# Editing an antibody against a Tumebacillus protein

Our target is a cytosolic protein from Tumebacillus, or possibly one domain of it.

Target sequence: MPRHIYNESYEECRSRFVTLVTDYCQYDLVVNYTSHFYGKALILHVQTKRFGVFDIHEVRDLQLLCDKLGIANLEDAQIVSDYLEDVMPTVYKTHEI

Starting antibody Fv: VH: QVQLLESGAVLARPGTSVKISCKASGFSVANYAVHWVKQRPGQGLEWIGGNDLFFEEIMYDPKFQGRVTITADTSTSTVFMELSSLRSEDTAVYYCARVKVSGFAYWGQGTLVTVSS VL: DIQMTQSPSSLSASVGDRVTITCKASQDIDEYLSWYQQKPEKAPKSLIYYADYLADGVPSRFSGSGSGTDYTLTISSLQPEDFATYYCLQADSNPLTFGGGTKVEIK

Structure prediction before any mutation:
Amino acid sequence: MPRHIYNESYEECRSRFVTLVTDYCQYDLVVNYTSHFYGKALILHVQTKRFGVFDIHEVRDLQLLCDKLGIANLEDAQIVSDYLEDVMPTVYKTHEI
Amino acid sequence: QVQLLESGAVLARPGTSVKISCKASGFSVANYAVHWVKQRPGQGLEWIGGNDLFFEEIMYDPKFQGRVTITADTSTSTVFMELSSLRSEDTAVYYCARVKVSGFAYWGQGTLVTVSS
Amino acid sequence: DIQMTQSPSSLSASVGDRVTITCKASQDIDEYLSWYQQKPEKAPKSLIYYADYLADGVPSRFSGSGSGTDYTLTISSLQPEDFATYYCLQADSNPLTFGGGTKVEIK
């Protein structure tokens, strides 16, 4: 076994790549859907190199989006929030079968 | 603006098939799933199933398994539901609806399918 | 299959009344529950998603609450336009299942 590997697994998963353009900024986001974060999405903001794991409550929290993803202002955070809310994973318990 | 426009009412005979359409505007069906919901006259809502092209997942209620096929044409952003071996209890309004977390945010106007002998 | 038990099946109330409708799931659905309003001859309209979030354009007199197996839709001050049938839906587990509906009649 490789040194210091305590746990390792493989997963094929889907990602969305989106560019959101506001009056002042471009936001390139990656939304990754992985079973490692059940019911949540891994979201990366390319320009700031920041990421977080978000559920539906967290993507509606504009200050949290600004803090975690480096969104420039609350007006832009609202635009990002509206998009993320629309693409948050729907949980249909079908993962074992 | 998100909109779902369904095909017109259908009169069908028992034992035949019907295929109804749901044209999506304001989004791509390649990226957002559209599901189907049945409502018999004077009755409640019943989920039929959906075909999620983004996650490559097809789901049907077992009550419709084997008789229903839900497909999509991404070039026209249109979802189809085909129901075969029609019975009188298939007389209903059929809604298409776009998935949003925990449910359906946008609905088509409904397609009446009447199955008569 | 998750059974959704919606109650009451019908009710009559006066304009201005507080109306409460409940849905009980046969198992924990992790707040993956939504509420819909349907008027005769019309498609359902989304009211509440994820148990307690108000859908766009829905008046603030509507609210949702609950967790686990027990969920509630509340209309704080019933208006004439609220005459409709209301449905809950669980989207935690396949197959998705609706409650049986609640018909609200204005006295």
């Amino acid at each position: 076994m490789p040194r210091h590997i305590y746990n390792e697994s493989y997963e094929e998963c889907r990602s969305r790549f989106v560019t959101l353009v506001t009056d002042y900024c471009q936001y390139d986001l990656v939304v990754n859907y992985t079973s490692h974060f059940y019911g949540k999405a891994l979201i990366l903001h390319v320009q700031t190199k920041r990421f977080g794991v978000f559920d539906i409550h967290e993507v509606r929290d504009l200050q949290l989006l600004c803090d975690k993803l480096g969104i420039a202002n609350l007006e832009d955070a609202q635009i990002v929030s509206d998009y993320l809310e629309d693409v948050m994973p729907t949980v249909y318990k079908t993962h074992e079968i | 603006q998100v909109q779902l426009l369904e095909s017109g009412a259908v009169l069908a005979r028992p034992g035949t098939s019907v295929k109804i359409s749901c044209k999506a505007s304001g989004f791509s069906v390649a990226n957002y799933a559209v599901h189907w919901v049945k409502q018999r006259p004077g009755q409640g809502l019943e989920w039929i199933g959906g075909n999620d092209l983004f996650f490559e997942e097809i789901m049907y209620d077992p009550k419709f398994q084997g008789r229903v096929t839900i497909t999509a044409d991404t070039s026209t952003s249109t979802v189809f539901m085909e129901l075969s071996s029609l019975r009188s209890e298939d007389t209903a309004v059929y809604y298409c609806a776009r998935v949003k977390v925990s449910g359906f945010a946008y609905w088509g106007q409904g397609t009446l399918v009447t199955v008569s002998s | 299959d998750i059974q959704m038990t919606q109650s009451p099946s019908s009710l009559s109330a006066s304009v201005g009344d507080r109306v409460t409708i409940t849905c009980k799931a046969s198992q924990d659905i992790d707040e993956y529950l939504s509420w819909y309003q349907q008027k005769p001859e019309k498609a359902p309209k989304s009211l509440i998603y994820y148990a307690d979030y108000l859908a766009d354009g829905v008046p603030s007199r509507f609210s949702g609450s609950g967790s686990g197996t027990d969920y509630t839709l509340t209309i704080s001050s019933l208006q004439p336009e609220d005459f409709a049938t209301y449905y809950c839906l669980q989207a935690d587990s396949n197959p998705l299942t609706f409650g049986g509906g609640t018909k609200v009649e204005i006295k």

The site includes strand residues Arg14, Arg16 and Tyr33, a patch around Ile56, His57 and Arg60, and a stretch running from helical Glu85 and Asp86 into the loop from Met88 to His95. We number each chain sequentially, without an antibody numbering scheme.

Every structure and outcome here comes from computation, and none has been tested in the lab. Each design is built on, and compared with, the best so far, which we call the working design.

## Heavy-chain N31W and F55Q, light-chain Y53T and S93L

Together, these edits rank far worse than the start. All replace contacting residues: heavy-chain Asn31 and Phe55 meet the target's strands, light-chain Tyr53 hydrogen-bonds to target His57, and light-chain Ser93 touches target Lys93. The variant has no reliable pose, so we cannot single out a cause.

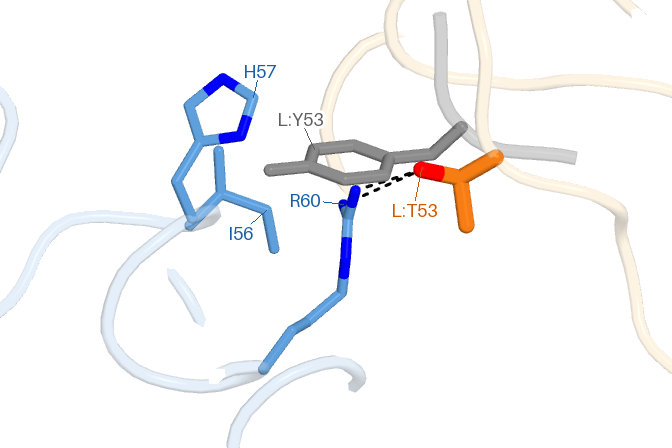
Light-chain Y53T beside target Ile56, His57 and Arg60, with the old side chain gray, the new one orange and the target's residues blue. Each close-up shows one of several predicted models, with close polar atoms joined by dashes; only those that persist from model to model count as bonds in the text.

## Heavy-chain H35Y and F54Y

With tyrosine at both positions, predicted affinity is much lower. His35 in CDR-H1 only grazes target Tyr92, while Phe54 in CDR-H2 lies against target Arg14, Ser15, Arg16 and Tyr33. Both side chains grow, so crowding is possible, but the new pose is too uncertain to tell.

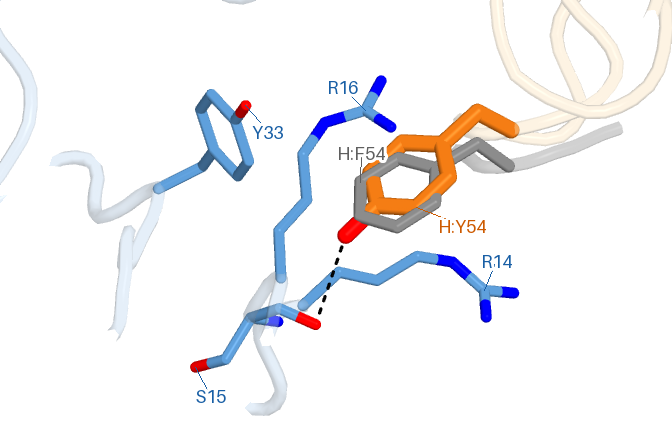
Heavy-chain F54Y with target Arg14, Ser15, Arg16 and Tyr33.

## Heavy-chain Y32R and E56G

This pair comes out far ahead in the prediction and gives us a new working design. In CDR-H1, Tyr32 rests against target Asp86 and Val87; arginine instead forms a salt bridge with Asp86, despite the like charge of target Arg16 nearby. Gly56 gives up glutamate's salt bridge to target Arg14, and heavy-chain Lys100 loses its own to target Glu85. The new charge pairing may outweigh those losses, though this design cannot separate the edits.

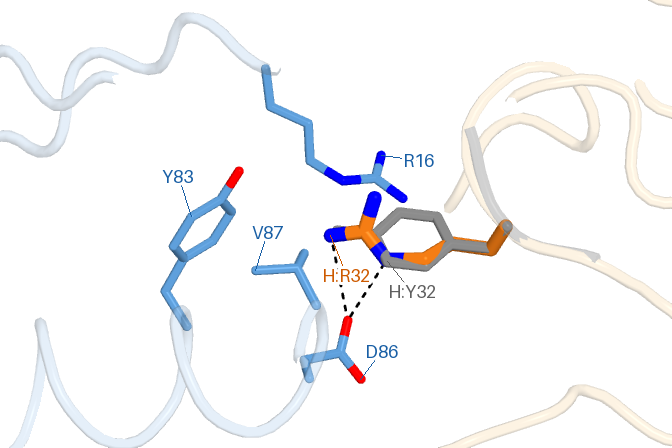
Heavy-chain Y32R with target Arg16, Tyr83, Asp86 and Val87.

## Light-chain Y53R

Arginine at this CDR-L2 position ranks about the same, so we keep tyrosine. The hydrogen bond to target His57 gives way to one with the target's Ile56 backbone, plus a salt bridge to Glu85. But the new charge sits near target Arg60, and gains and costs plausibly cancel.

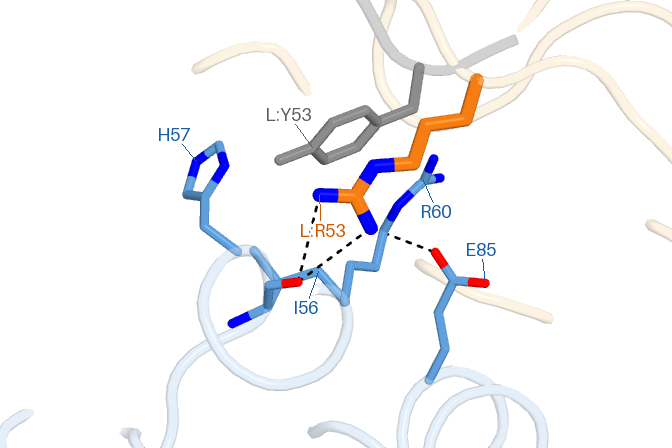
Light-chain Y53R with target Ile56, His57, Arg60 and Glu85.

## Heavy-chain H35F, F54L and R98N, light-chain Y49Q

These edits are expected to hurt badly. They remove the heavy-chain Phe54 ring from the strands, the heavy-chain Arg98 charge that pairs with target Asp86, and the framework tyrosine that hydrogen-bonds to target Arg60 and Glu85. No dependable pose emerges to show which matters.

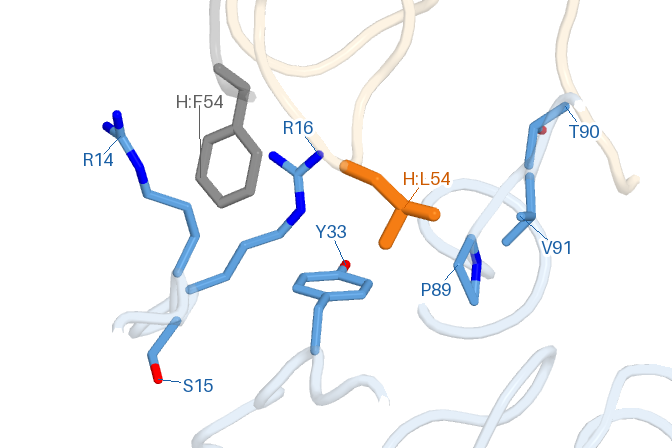
Heavy-chain F54L, with the variant laid onto the earlier pose, near target Arg14, Arg16, Tyr33 and Pro89.

## Heavy-chain R32Y

Restoring tyrosine is predicted to weaken binding sharply. The ring returns to target Asp86 and Val87, and the salt bridge from position 32 disappears. Heavy-chain Lys100 regains its pairing with target Glu85, apparently too little compensation. Because heavy-chain Gly56 stays, this design isolates the value of Arg32.

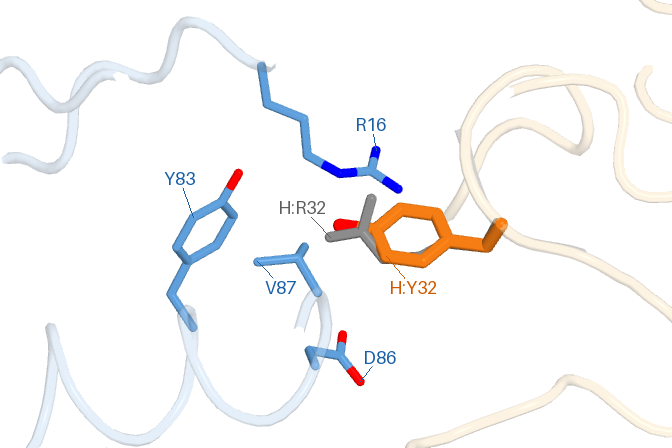
Heavy-chain R32Y with target Arg16, Tyr83, Asp86 and Val87.

## Heavy-chain R32V, F55L and R98K, light-chain N94L

This combination falls far behind in the prediction. Both heavy-chain arginines pair with target Asp86; valine cannot, and lysine keeps the charge with a different geometry. That is a plausible cause, but residues touching target Tyr33 and Lys93 change too, and the pose is unreliable.

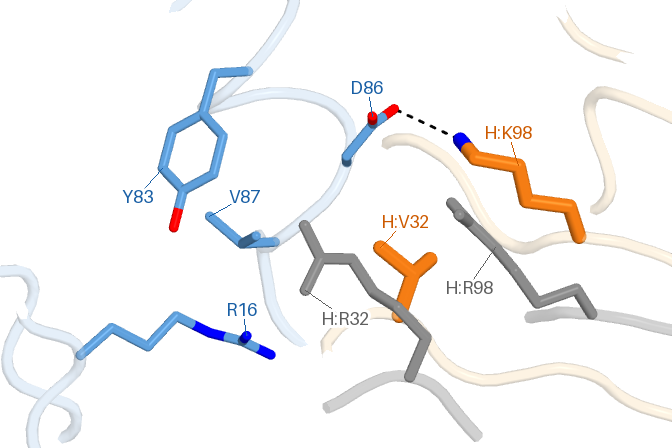
Heavy-chain R32V and R98K with target Arg16, Tyr83, Asp86 and Val87.

## Light-chain Y50N

Asparagine here ranks worse. Tyr50 in CDR-L2 leans on target Ile56 and His57, whereas Asn50 makes no lasting contact. Its light-chain neighbors Tyr49 and Tyr53 also lose hydrogen bonds, to target Arg60 and His57 respectively. A small polar amide seems a poor partner for isoleucine.

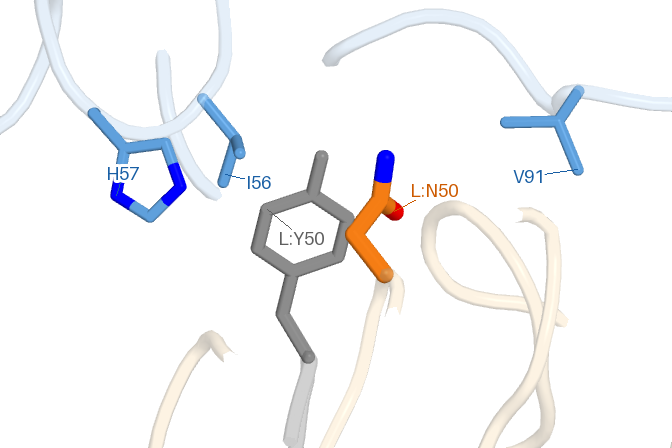
Light-chain Y50N with target Ile56, His57 and Val91.

## Heavy-chain F54Y, light-chain Y53T, A91M and D92L

Predicted affinity is far lower with this set. The pose shifts, and heavy-chain Tyr54 leaves target Arg14 and Arg16 to hydrogen-bond with the Ser35 backbone. On the light chain, Thr53 loses the hydrogen bond to target His57, Met91 only brushes the target, and Leu92 gives up both the salt bridge and the backbone bond to target Lys93. The losses are too widespread to assign to one edit.

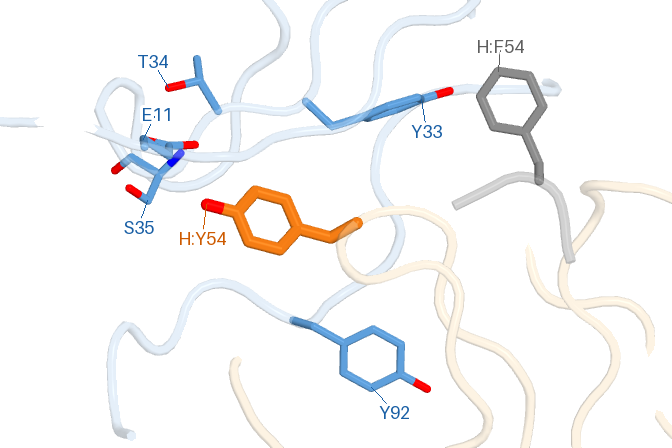
Heavy-chain F54Y, with the old binder laid onto the new pose, near target Tyr33, Thr34 and Ser35.

## Light-chain Y50V

Valine is predicted to strengthen binding, and it joins the working design. It keeps the contact with target Ile56 but releases His57, which now hydrogen-bonds to light-chain Glu31. Recall the asparagine: shrinking the residue is not enough. We can infer that a compact nonpolar group suits Ile56 while leaving His57 free for a polar partner.

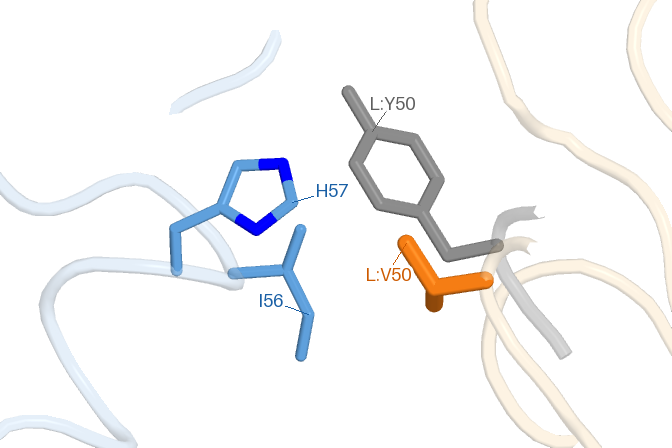
Light-chain Y50V with target Ile56 and His57.

## Heavy-chain F54I, light-chain Y53R

These edits rank much worse. Heavy-chain Ile54 touches target Tyr33 and Pro89 but loses the backbone hydrogen bond to Arg14, and neighboring Phe55 comes off the strands. Light-chain Arg53 hydrogen-bonds to target His57 and sits near Arg60, without a compensating salt bridge. Y53R alone was neutral earlier, which casts suspicion on F54I, although the background has since changed.

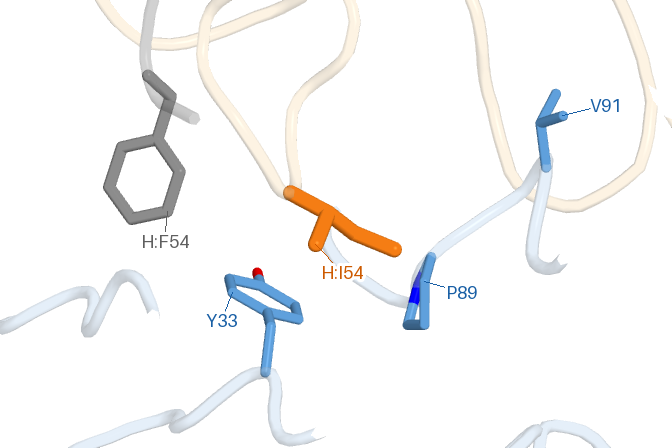
Heavy-chain F54I, with the old binder laid onto the new pose, near target Tyr33, Pro89 and Val91.

## Heavy-chain F54I and V99A, light-chain D30N and Y53R

This set comes out ahead in the prediction, and all its edits carry forward. The pose shifts. Heavy-chain Ile54 bonds backbone to backbone with target Arg14 and touches Tyr33, Pro89 and Thr94. In CDR-H3, Ala99 settles against target Thr90, which valine only grazed, and Ser102 gains a backbone bond there. Light-chain Asn30 reaches target Tyr92, where aspartate had no steady contact, and light-chain Arg53 now pairs with target Glu85.

Only V99A and D30N distinguish this from the previous design, so one or both make the difference, perhaps by letting the antibody reseat.

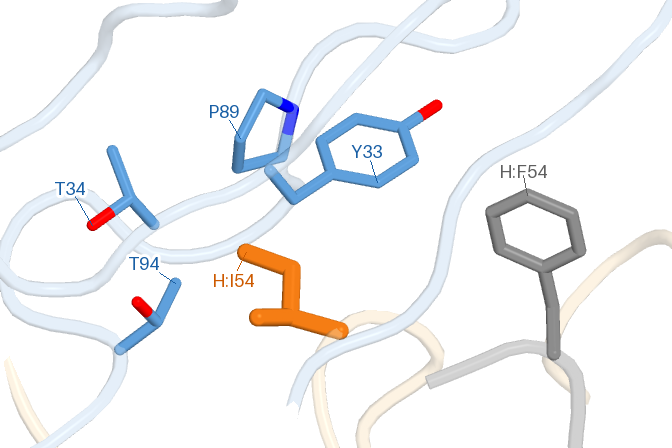
Heavy-chain F54I, with the old binder laid onto the new pose, near target Tyr33, Thr34, Pro89 and Thr94.

## Heavy-chain D52Y and A99S, light-chain V50I and R53H

Together these are expected to hurt considerably. Heavy-chain Tyr52 gains contact with target Val91, and Ser99 hydrogen-bonds to target Thr90, but heavy-chain Ser102 loses its backbone bond there. Light-chain Ile50 still touches target Ile56, while His53 hydrogen-bonds to target Arg60 and gives up arginine's links to Ile56, His57 and Glu85. The lost bonds may outweigh the new ones.

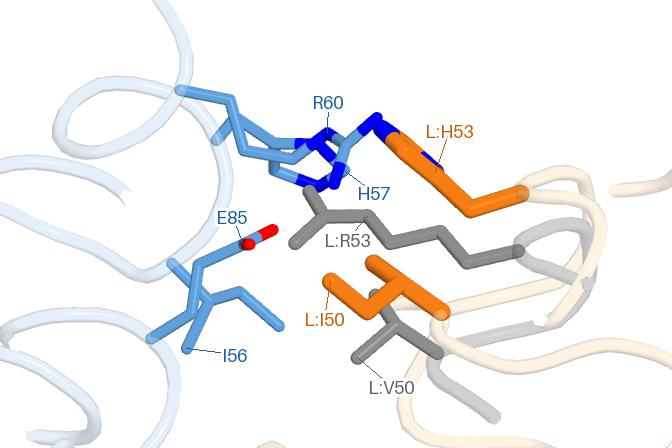
Light-chain R53H and V50I with target Ile56, His57, Arg60 and Glu85.

## Heavy-chain L53N and G103T

With these polar replacements, predicted affinity is lower. Leu53 hardly meets the target, whereas Asn53 hydrogen-bonds to Arg16 and the backbone of Val87, Met88 and Thr90. Thr103 has no stable contact, and light-chain Tyr32 comes off target Thr90. The contacts look richer overall and do not explain the result.

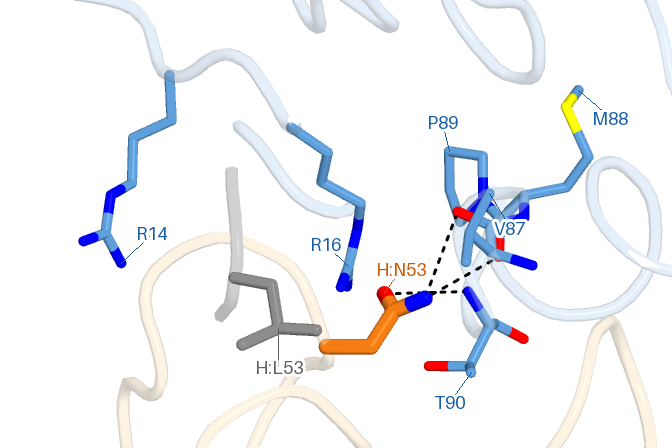
Heavy-chain L53N with target Arg14, Arg16, Val87, Met88, Pro89 and Thr90.

## Light-chain A91V

This small enlargement in CDR-L3 ranks far worse. Ala91 bonds backbone to backbone with target Tyr92; valine loses that bond and merely skims target Thr90 and Val91. The branched side chain probably prevents the backbones from meeting.

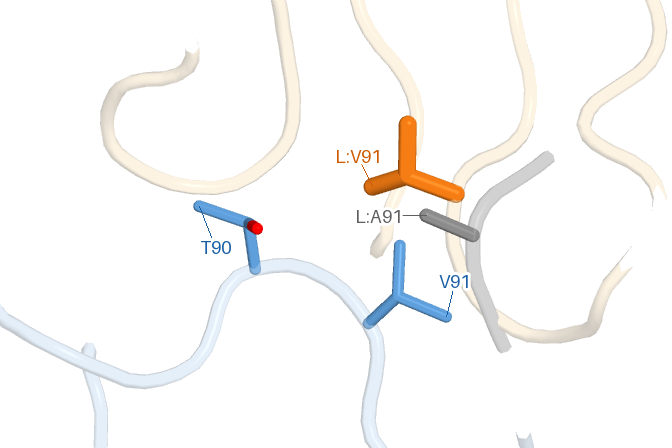
Light-chain A91V with target Thr90 and Val91.

## Light-chain A91E

Glutamate is predicted to weaken binding greatly. The same backbone bond disappears, and heavy-chain Ala99 and Ser102 lose their contacts with target Thr90. Since nonpolar and charged replacements both suffer, size is the likelier problem.

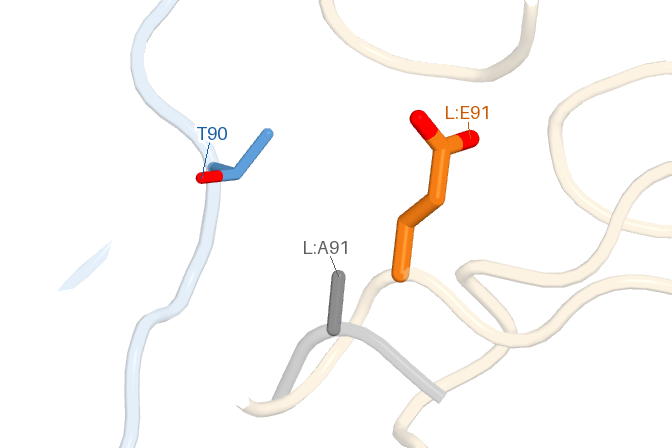
Light-chain A91E with target Thr90.

## Light-chain D92Y

Tyrosine leaves predicted affinity essentially unchanged, and aspartate stays. The salt bridge to target Lys93 becomes a packing contact, while the backbone bonds to target Tyr92 and Lys93 persist. Those bonds may matter more here than the charge.

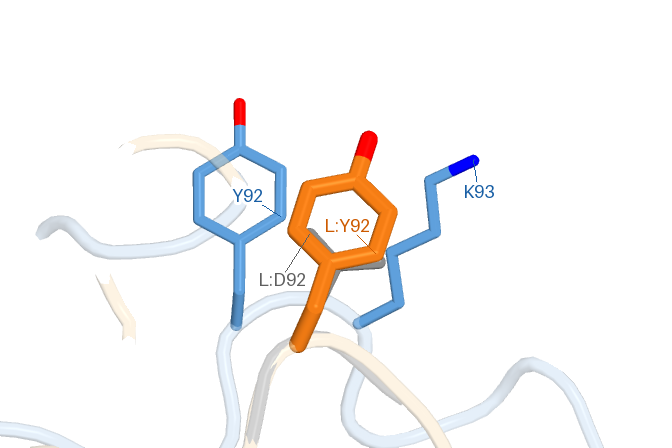
Light-chain D92Y with target Tyr92 and Lys93.

## What this target wants

The best design carries heavy-chain Y32R, F54I, E56G and V99A with light-chain D30N, Y50V and Y53R. It ranks far better than the start, and its interface is predicted with confidence.

Final sequence: VH: QVQLLESGAVLARPGTSVKISCKASGFSVANRAVHWVKQRPGQGLEWIGGNDLIFGEIMYDPKFQGRVTITADTSTSTVFMELSSLRSEDTAVYYCARAKVSGFAYWGQGTLVTVSS VL: DIQMTQSPSSLSASVGDRVTITCKASQDINEYLSWYQQKPEKAPKSLIYVADRLADGVPSRFSGSGSGTDYTLTISSLQPEDFATYYCLQADSNPLTFGGGTKVEIK

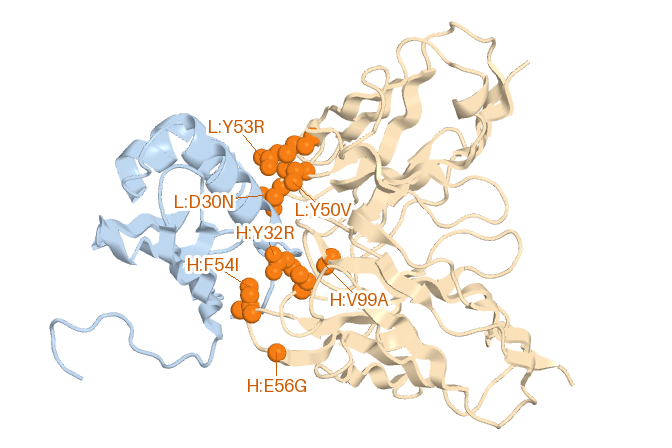
The final complex, with the target pale blue, the binder pale orange and side chains that differ from the start shown as orange spheres.

The predictions favor positive charge facing the target's acidic helix. Heavy-chain Arg32 has the clearest support and shares target Asp86 with heavy-chain Arg98, while heavy-chain Lys100 and light-chain Arg53 pair with target Glu85. Against target Ile56, they favor a compact nonpolar residue at light-chain 50.

Along the target loop from Thr90 to Lys93, they favor close backbone pairing, with a small alanine at light-chain 91 and either aspartate or tyrosine at light-chain 92. Heavy-chain Ile54 suits target Tyr33 and Pro89, but is favored only as part of the set with heavy-chain Ala99 and light-chain Asn30 and Arg53.

They argue against losing heavy-chain Arg32, enlarging light-chain Ala91 or placing a small polar residue at light-chain 50, and against assuming that extra hydrogen bonds alone make a better design.